# Side-chain swaps in a minibinder against single-stranded DNA-binding protein

The target was single-stranded DNA-binding protein from Gammaproteobacteria.

Target sequence: MHIIKGTVLGVVDKGEPDKRWAIVALQTSAKDRDGFDVTTTVKARVFGDSIKNGLHNPYRQQVGVEVFMPVTCEVNDRYHNIDYLLAGTPLRLQEVRPQPAPNPAATAQQKAAGAN

Starting minibinder: SLRELKKELRDLIGYIEDILIDTQRIIDSPKKSADTKRDARKKMVVGIKLLNIGKSYLANADNVSERDLRRMIRELHDQVVELKDEVMGLRFQ

The predicted pose of the binder on its target:
């Protein structure tokens, strides 16, 4: 299982009414070798138990929000393709349950500043 | 370059072949419903058409401009991704 950090672009519902599936899209960013931002769209497919359990639905509430998206990956080496499958609801720093830490707000504040 | 485009097209043809193999496994599975198998057979027909289109593009790659070939590959790729997503969905039925 992998975690993808990005800003939620949305959820697209797909398929026939009796065979629904979905795509959850994140906008991700990195620096190129010259330090310029490069953005990429990552699309996670939602099938099987993930669609039945509605793992994609909380992402509808997070459009424009930076989240950590749990996924599994399927790789096709012949075409250099990675297919992402949604593996969980969106995670944020505040969903980490620290042991009785003296200052969980400072941890979340520090991460938010560093991640953004 | 034309060489890079031909390689991409050969890789895409191979990807289509892998999708057809996955689709055949669904058709042959004793765990899949008749409705799922029927849908898989429809996807097999689509996949064979895409495979033949890809092979035709490769066979005629020297007879088209690089710009036209690049556009043809992109259009084929988009259809192949759609097929892959549909076949992937059948695996979970």
């Amino acid at each position: 299982m992998h975690i993808i950090k990005g800003t939620v672009l949305g959820v697209v519902d797909k398929g026939e009414p009796d065979k629904r599936w979905a795509i959850v899209a994140l906008q991700t960013s990195a620096k190129d070798r010259d330090g310029f931002d490069v953005t990429t769209t990552v699309k996670a497919r939602v099938f099987g138990d993930s669609i039945k359990n509605g793992l994609h639905n909380p992402y509808r509430q997070q459009v424009g929000v930076e989240v950590f998206m749990p996924v599994t990956c399927e790789v096709n080496d012949r075409y250099h393709n990675i297919d992402y499958l949604l593996a969980g609801t969106p995670l944020r720093l505040q969903e980490v349950r620290p042991q009785p830490a003296p200052n969980p707000a400072a941890t979340a504040q520090q991460k938010a500043a560093g991640a953004n | 370059s034309l060489r890079e485009l031909k390689k991409e097209l050969r890789d895409l043809i191979g990807y289509i072949e892998d999708i057809l193999i996955d689709t055949q496994r669904i058709i042959d599975s004793p765990k899949k419903s008749a409705d799922t198998k029927r849908d898989a057979r429809k996807k097999m027909v689509v996949g064979i058409k895409l495979l033949n289109i890809g092979k035709s593009y490769l066979a005629n790659a020297d007879n088209v401009s690089e710009r036209d070939l690049r556009r043809m590959i992109r259009e084929l790729h988009d259809q192949v991704v759609e097929l892959k997503d549909e076949v992937m969905g059948l695996r979970f039925q």

Every structure and binding outcome here was computed, and none was measured in an experiment.

1. The first round tried V81Q in the binder's third helix, where valine only grazed target R45. Placed in the starting design, the swap shifted predicted binding favorably. The glutamine formed a hydrogen bond to target D83, and binder H77 gained one to target Y79, although binder E17 lost its salt bridge to target R78. A longer side chain with an amide tip probably suited this polar patch. The design with V81Q became the reference, meaning the best so far and the basis for the next swap.

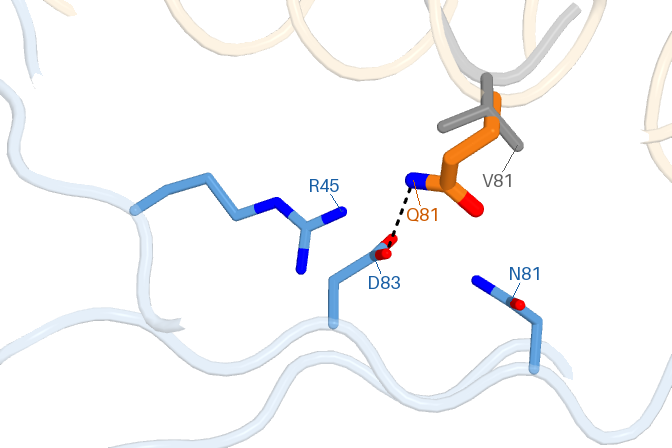
V81Q near target R45, N81 and D83, with the old side chain in gray, the new one in orange and target residues in blue. Throughout, dashed lines are the polar contacts of just the one model drawn; the description keeps to bonds found in a majority of the models.

2. In the binder's second helix, D35Y replaced an aspartate that formed a salt bridge with target K19. As far as predicted binding went, the swap was detrimental. The tyrosine made only glancing contact with the target's D18 and K19, so a charge pair had apparently been traded for a ring with little to rest against. The reference kept D35.

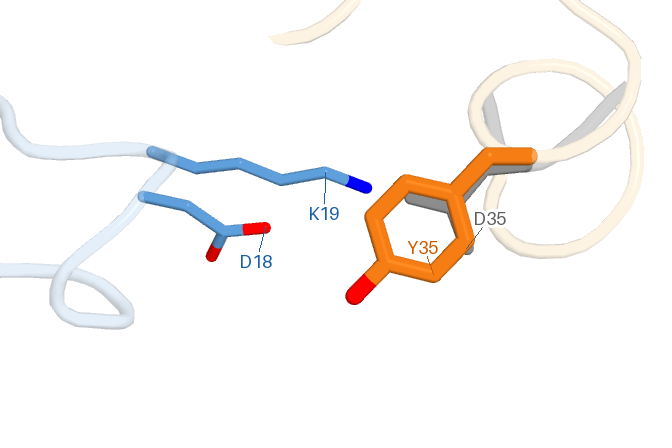
D35Y shown with the target's D18 and K19.

3. Near the end of the third helix, F92W enlarged a ring that lay against target F47 and G48. With this swap applied, binding was expected to weaken. Tryptophan touched the same two residues, so the contacts did not explain the decline. Phenylalanine stayed.

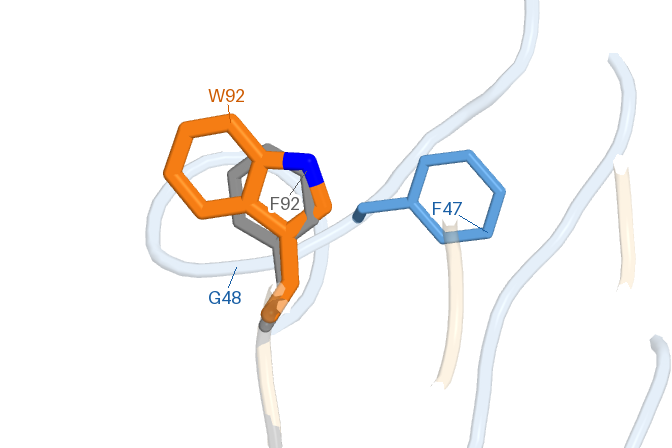
F92W beside target F47 and G48, with the old binder laid onto the new pose.

4. This round looked at D39W, at the other second-helix aspartate paired with target K19. The predicted call was a large drop in binding. Tryptophan lay against target E16 and K19, but the salt bridge was gone. Some contacts formed elsewhere, while hydrogen bonds from binder D18 to target N76 and binder H77 to target Y79 disappeared. The lost charge and those wider changes probably outweighed the added packing, and the swap was dropped.

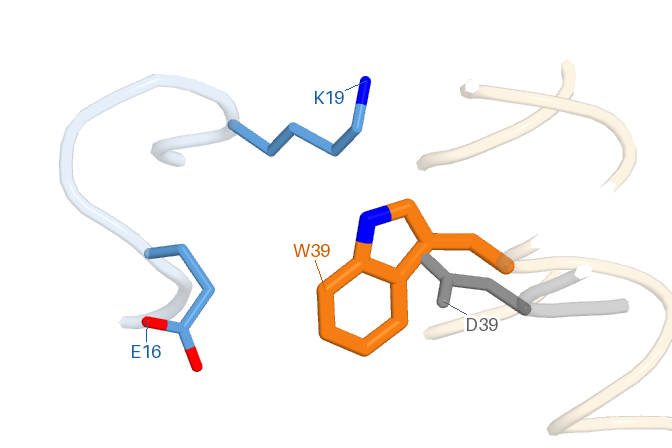
D39W shown with target E16 and K19.

5. Q93G removed the side chain of the binder's last residue, a loop glutamine resting on target K19. The model indicated that, if this swap were made, binding would probably be compromised. Glycine merely brushed target G48, binder F92 exchanged contact with target G48 for L85, and binder D35 lost its salt bridge to target K19. Having no side chain may have loosened this end of the binder. The reference kept Q93.

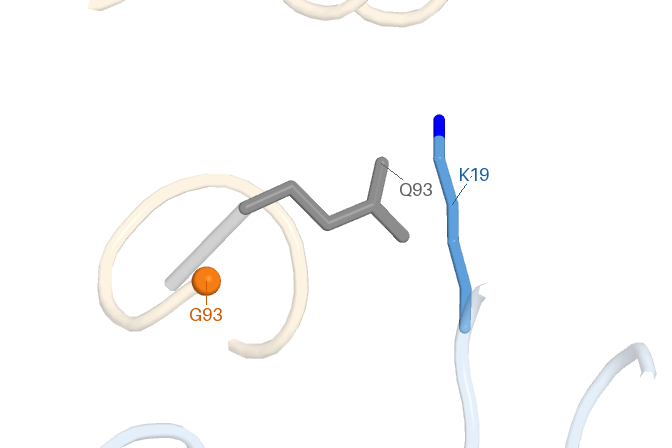
Q93G shown with target K19.

6. G89H added a side chain in the third helix, where glycine had scarcely reached target F47. Placed in the reference, it moved computed binding in a favorable direction. Histidine settled against target K19, W21 and F47 and hydrogen-bonded to the backbone of K19. Its ring seemed to fill vacant space, offering a flat surface to the aromatic residues and a polar nitrogen to the backbone. G89H was carried forward with V81Q.

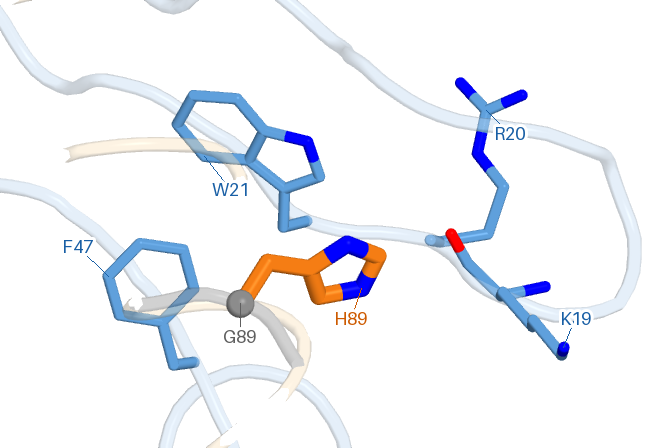
G89H among target K19, R20, W21 and F47.

7. In the binder's first helix, D18Y replaced an aspartate with two partners, hydrogen-bonding to target N76 and forming a salt bridge with target R78. For modelled binding, the swap was detrimental. Tyrosine leaned on both residues but reproduced neither polar interaction, and binder H77 lost its hydrogen bond to target Y79. Packing appeared to be a poor substitute for the carboxylate, so the reference was unchanged.

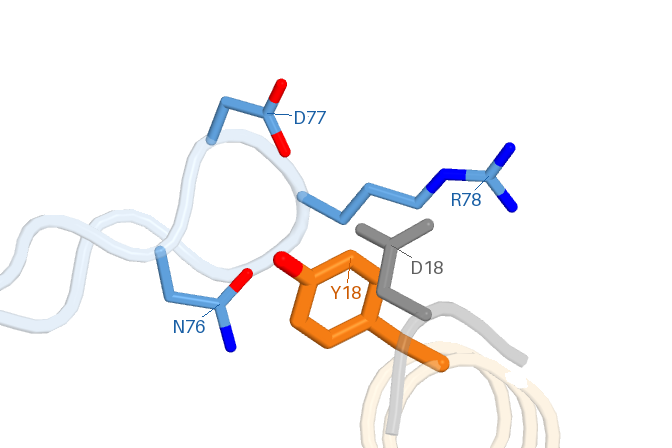
D18Y shown with target N76, D77 and R78.

8. D18N changed that same partner of target N76 and R78 into an uncharged amide of similar size. Once it was applied, binding was expected to weaken sharply. Asparagine lost the original polar interactions, instead contacting target R78 and Y79 through packing and hydrogen bonds involving backbone atoms. Binder D11 and L12 left target Y79, while binder I19 met it and binder D22 paired with target R78. This suggested that the charge at position 18 helped hold the first helix in register. D18 stayed.

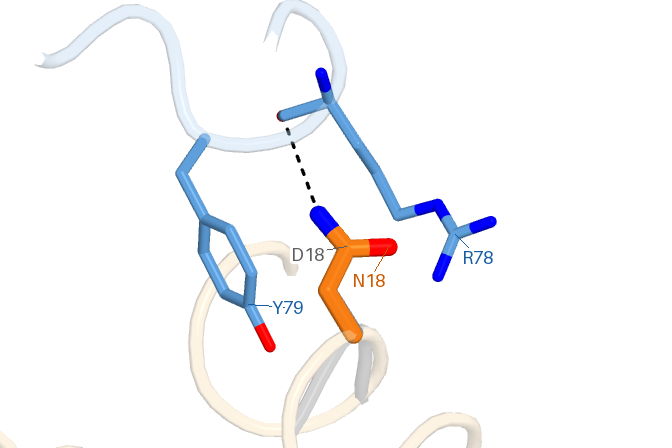
D18N beside target R78 and Y79, with the old binder superimposed on the new pose.

9. The next round examined E8L in the first helix, where glutamate lay at the very edge of target Y79. The predicted call was enhanced binding. Leucine packed against that tyrosine, and binder Q81 gained a hydrogen bond to target N81. A nonpolar side chain was probably a better neighbor for the aromatic ring than a charged one. E8L joined V81Q and G89H in the reference.

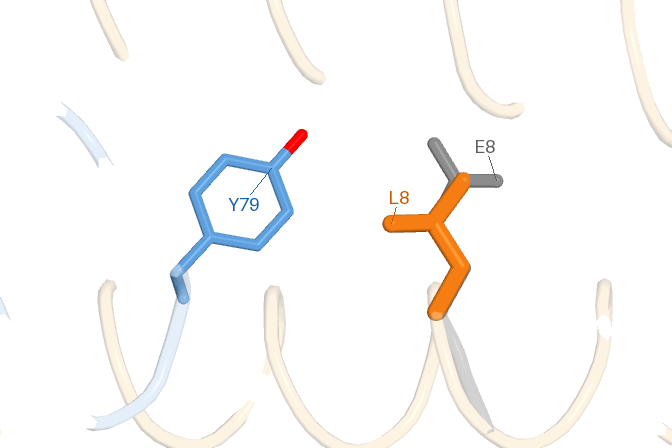
E8L shown with target Y79.

10. Q93R replaced the terminal glutamine, which by now only skimmed target K19. Were this swap made, the prediction ran, binding would probably be about the same. Arginine rested against K19 but also brought two positive charges together, and the effects may have offset each other. The swap was not kept.

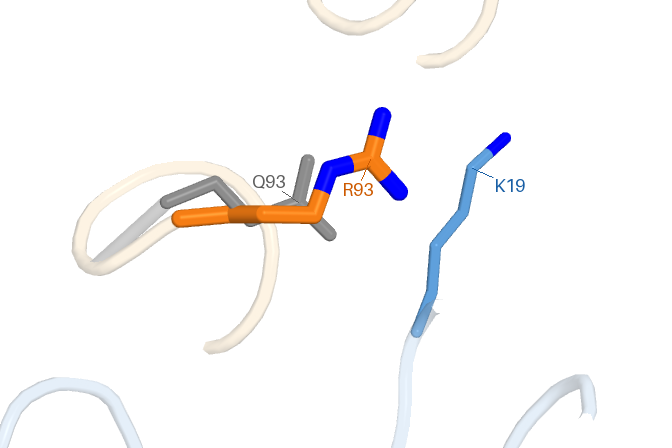
Q93R beside target K19, with the old binder overlaid on the new pose.

11. D11W put a bulky ring in the first helix, where aspartate lay against target Y79. In the reference, it shifted predicted binding very unfavorably. Tryptophan still touched Y79, and binder G14 and D18 gained contacts with it, but binder L8 and L12 lost theirs and binder Y15 came away from target N76. The extra bulk probably displaced the helix around the target's tyrosine. D11 was retained.

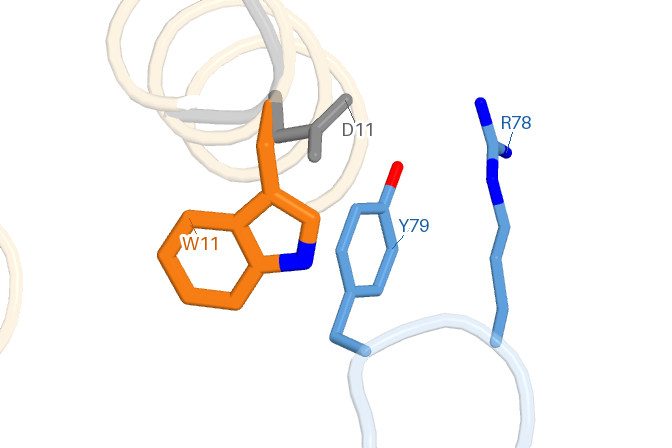
D11W near target R78 and Y79, with the old binder laid onto the new pose.

12. L8I exchanged the first-helix leucine lying against target Y79 for its isomer. As far as computed binding went, the swap was roughly neutral. Isoleucine hardly reached Y79, while binder K84 gained a salt bridge to target E74. Either that bridge compensated, or being nonpolar mattered more at position 8 than close packing did. The reference kept leucine.

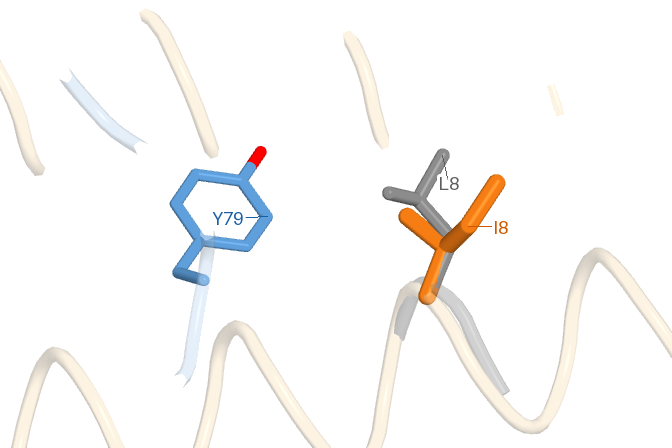
L8I shown with target Y79.

13. In the third helix, Q81Y replaced the glutamine that hydrogen-bonded to target N81 and D83. With tyrosine in place, binding was expected to weaken greatly. The new residue packed against target N81 and kept a hydrogen bond to it, but made none to D83. Binder Y15 also lost its packing against target N81, and binder D18 its hydrogen bond to target N76. The rigid ring probably fitted poorly where a slim amide could reach two partners. Q81 stayed.

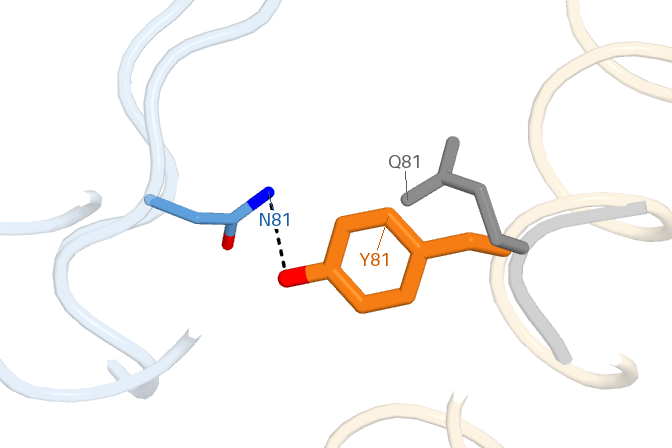
Q81Y beside target N81, with the old binder superimposed on the new pose.

14. This round considered M88Y, at a third-helix methionine nestled against target F47 and D83. The predicted call was greatly reduced binding. Tyrosine touched target F47 and L85, while binder F92 lost contact with L85 and several first-helix contacts rearranged. Flexible methionine seemed to fit a space that could not take the ring without disturbing its neighbors. The swap was discarded.

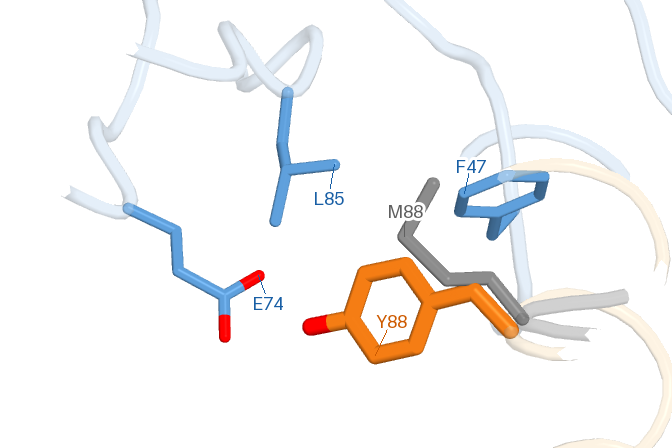
M88Y near target F47, E74 and L85, with the old binder overlaid on the new pose.

15. Q93L placed a nonpolar residue at the binder's terminus, where glutamine was in faint contact with target K19. If it were made, modelled binding would probably be left much as it was. Leucine packed against K19, binder F92 regained target G48, and binder K84 paired with target E74. These added contacts brought no clear benefit, perhaps because packing at a mobile chain end was worth little. Q93 remained.

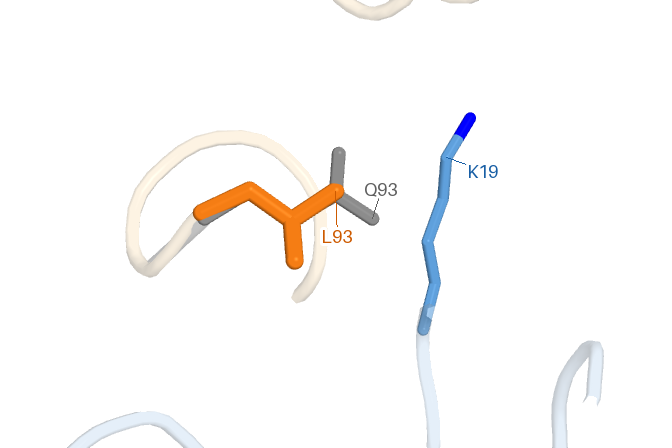
Q93L beside target K19, with the old binder laid onto the new pose.

16. G14E introduced an acid in the first helix, where glycine just grazed target R78. Placed in the reference, it shifted predicted binding unfavorably. Glutamate packed against R78 and formed a salt bridge with it, so the contacts did not account for the result. One possibility was that another acid near binder D11 and D18 cost more than it gained. The reference kept G14.

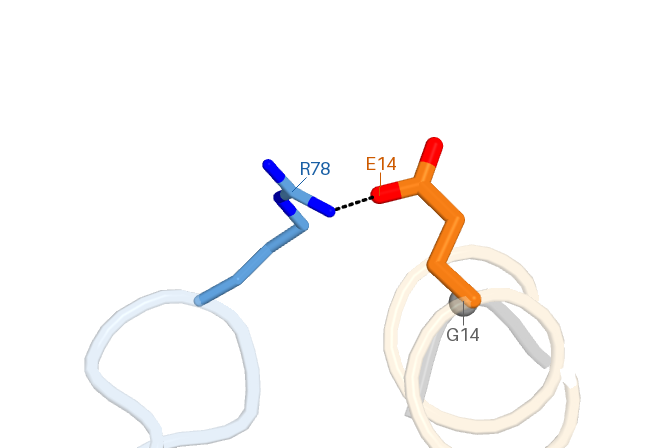
G14E shown with target R78.

17. H89G removed the third-helix histidine that touched target K19, W21 and F47 and hydrogen-bonded to the K19 backbone. For predicted binding, the swap was detrimental. Glycine again scarcely reached F47, and renewed contacts from binder F92 to target G48 and binder Q93 to target K19 did not make up the loss. This supported the inference that histidine filled useful space, and H89 stayed.

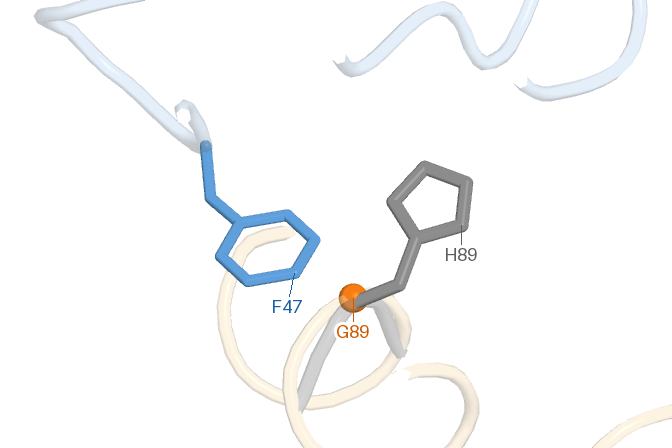
H89G beside target F47, with the old binder superimposed on the new pose.

The best design overall carried E8L, V81Q and G89H. Its predicted binding was far better than that of the starting design, and its interface was modelled with confidence.

Final sequence: SLRELKKLLRDLIGYIEDILIDTQRIIDSPKKSADTKRDARKKMVVGIKLLNIGKSYLANADNVSERDLRRMIRELHDQVQELKDEVMHLRFQ

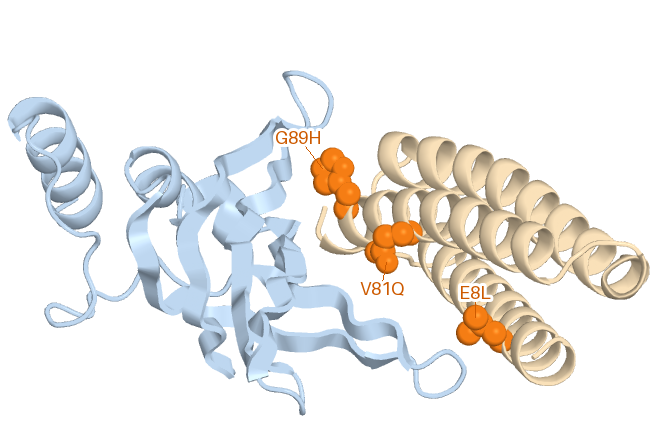
The whole final complex, with the target in pale blue, the binder in pale orange and the side chains from E8L, V81Q and G89H as orange spheres.

Along the first helix, the predictions favored surrounding target Y79 with binder D11, L12, Y15 and a nonpolar residue at position 8, either leucine or isoleucine, supported by H77 from the third helix. They also favored keeping the acids that faced the target's basic loop residues: binder D18 for R78, and binder D35 and D39 for K19.

Along the third helix, the predictions favored glutamine at 81 to hydrogen-bond with target N81 and D83, and a cluster of binder M88, H89 and F92 around target F47, with the histidine also reaching target W21 and the K19 backbone. Binder K84, D85 and R91 formed modelled salt bridges with target D83, R45 and E74, respectively, though no swap tested them. Binder position 93 accepted glutamine, arginine or leucine.

The changes to avoid, by these predictions, were glycine at binder position 89 or 93, glutamate at 14, loss of the charge at 18, and bulkier aromatic replacements at 11, 18, 35, 39, 81, 88 or 92. The predicted gains came where a side chain of suitable size and chemistry replaced a residue that had hardly reached the target, leaving most of the surrounding contacts in place.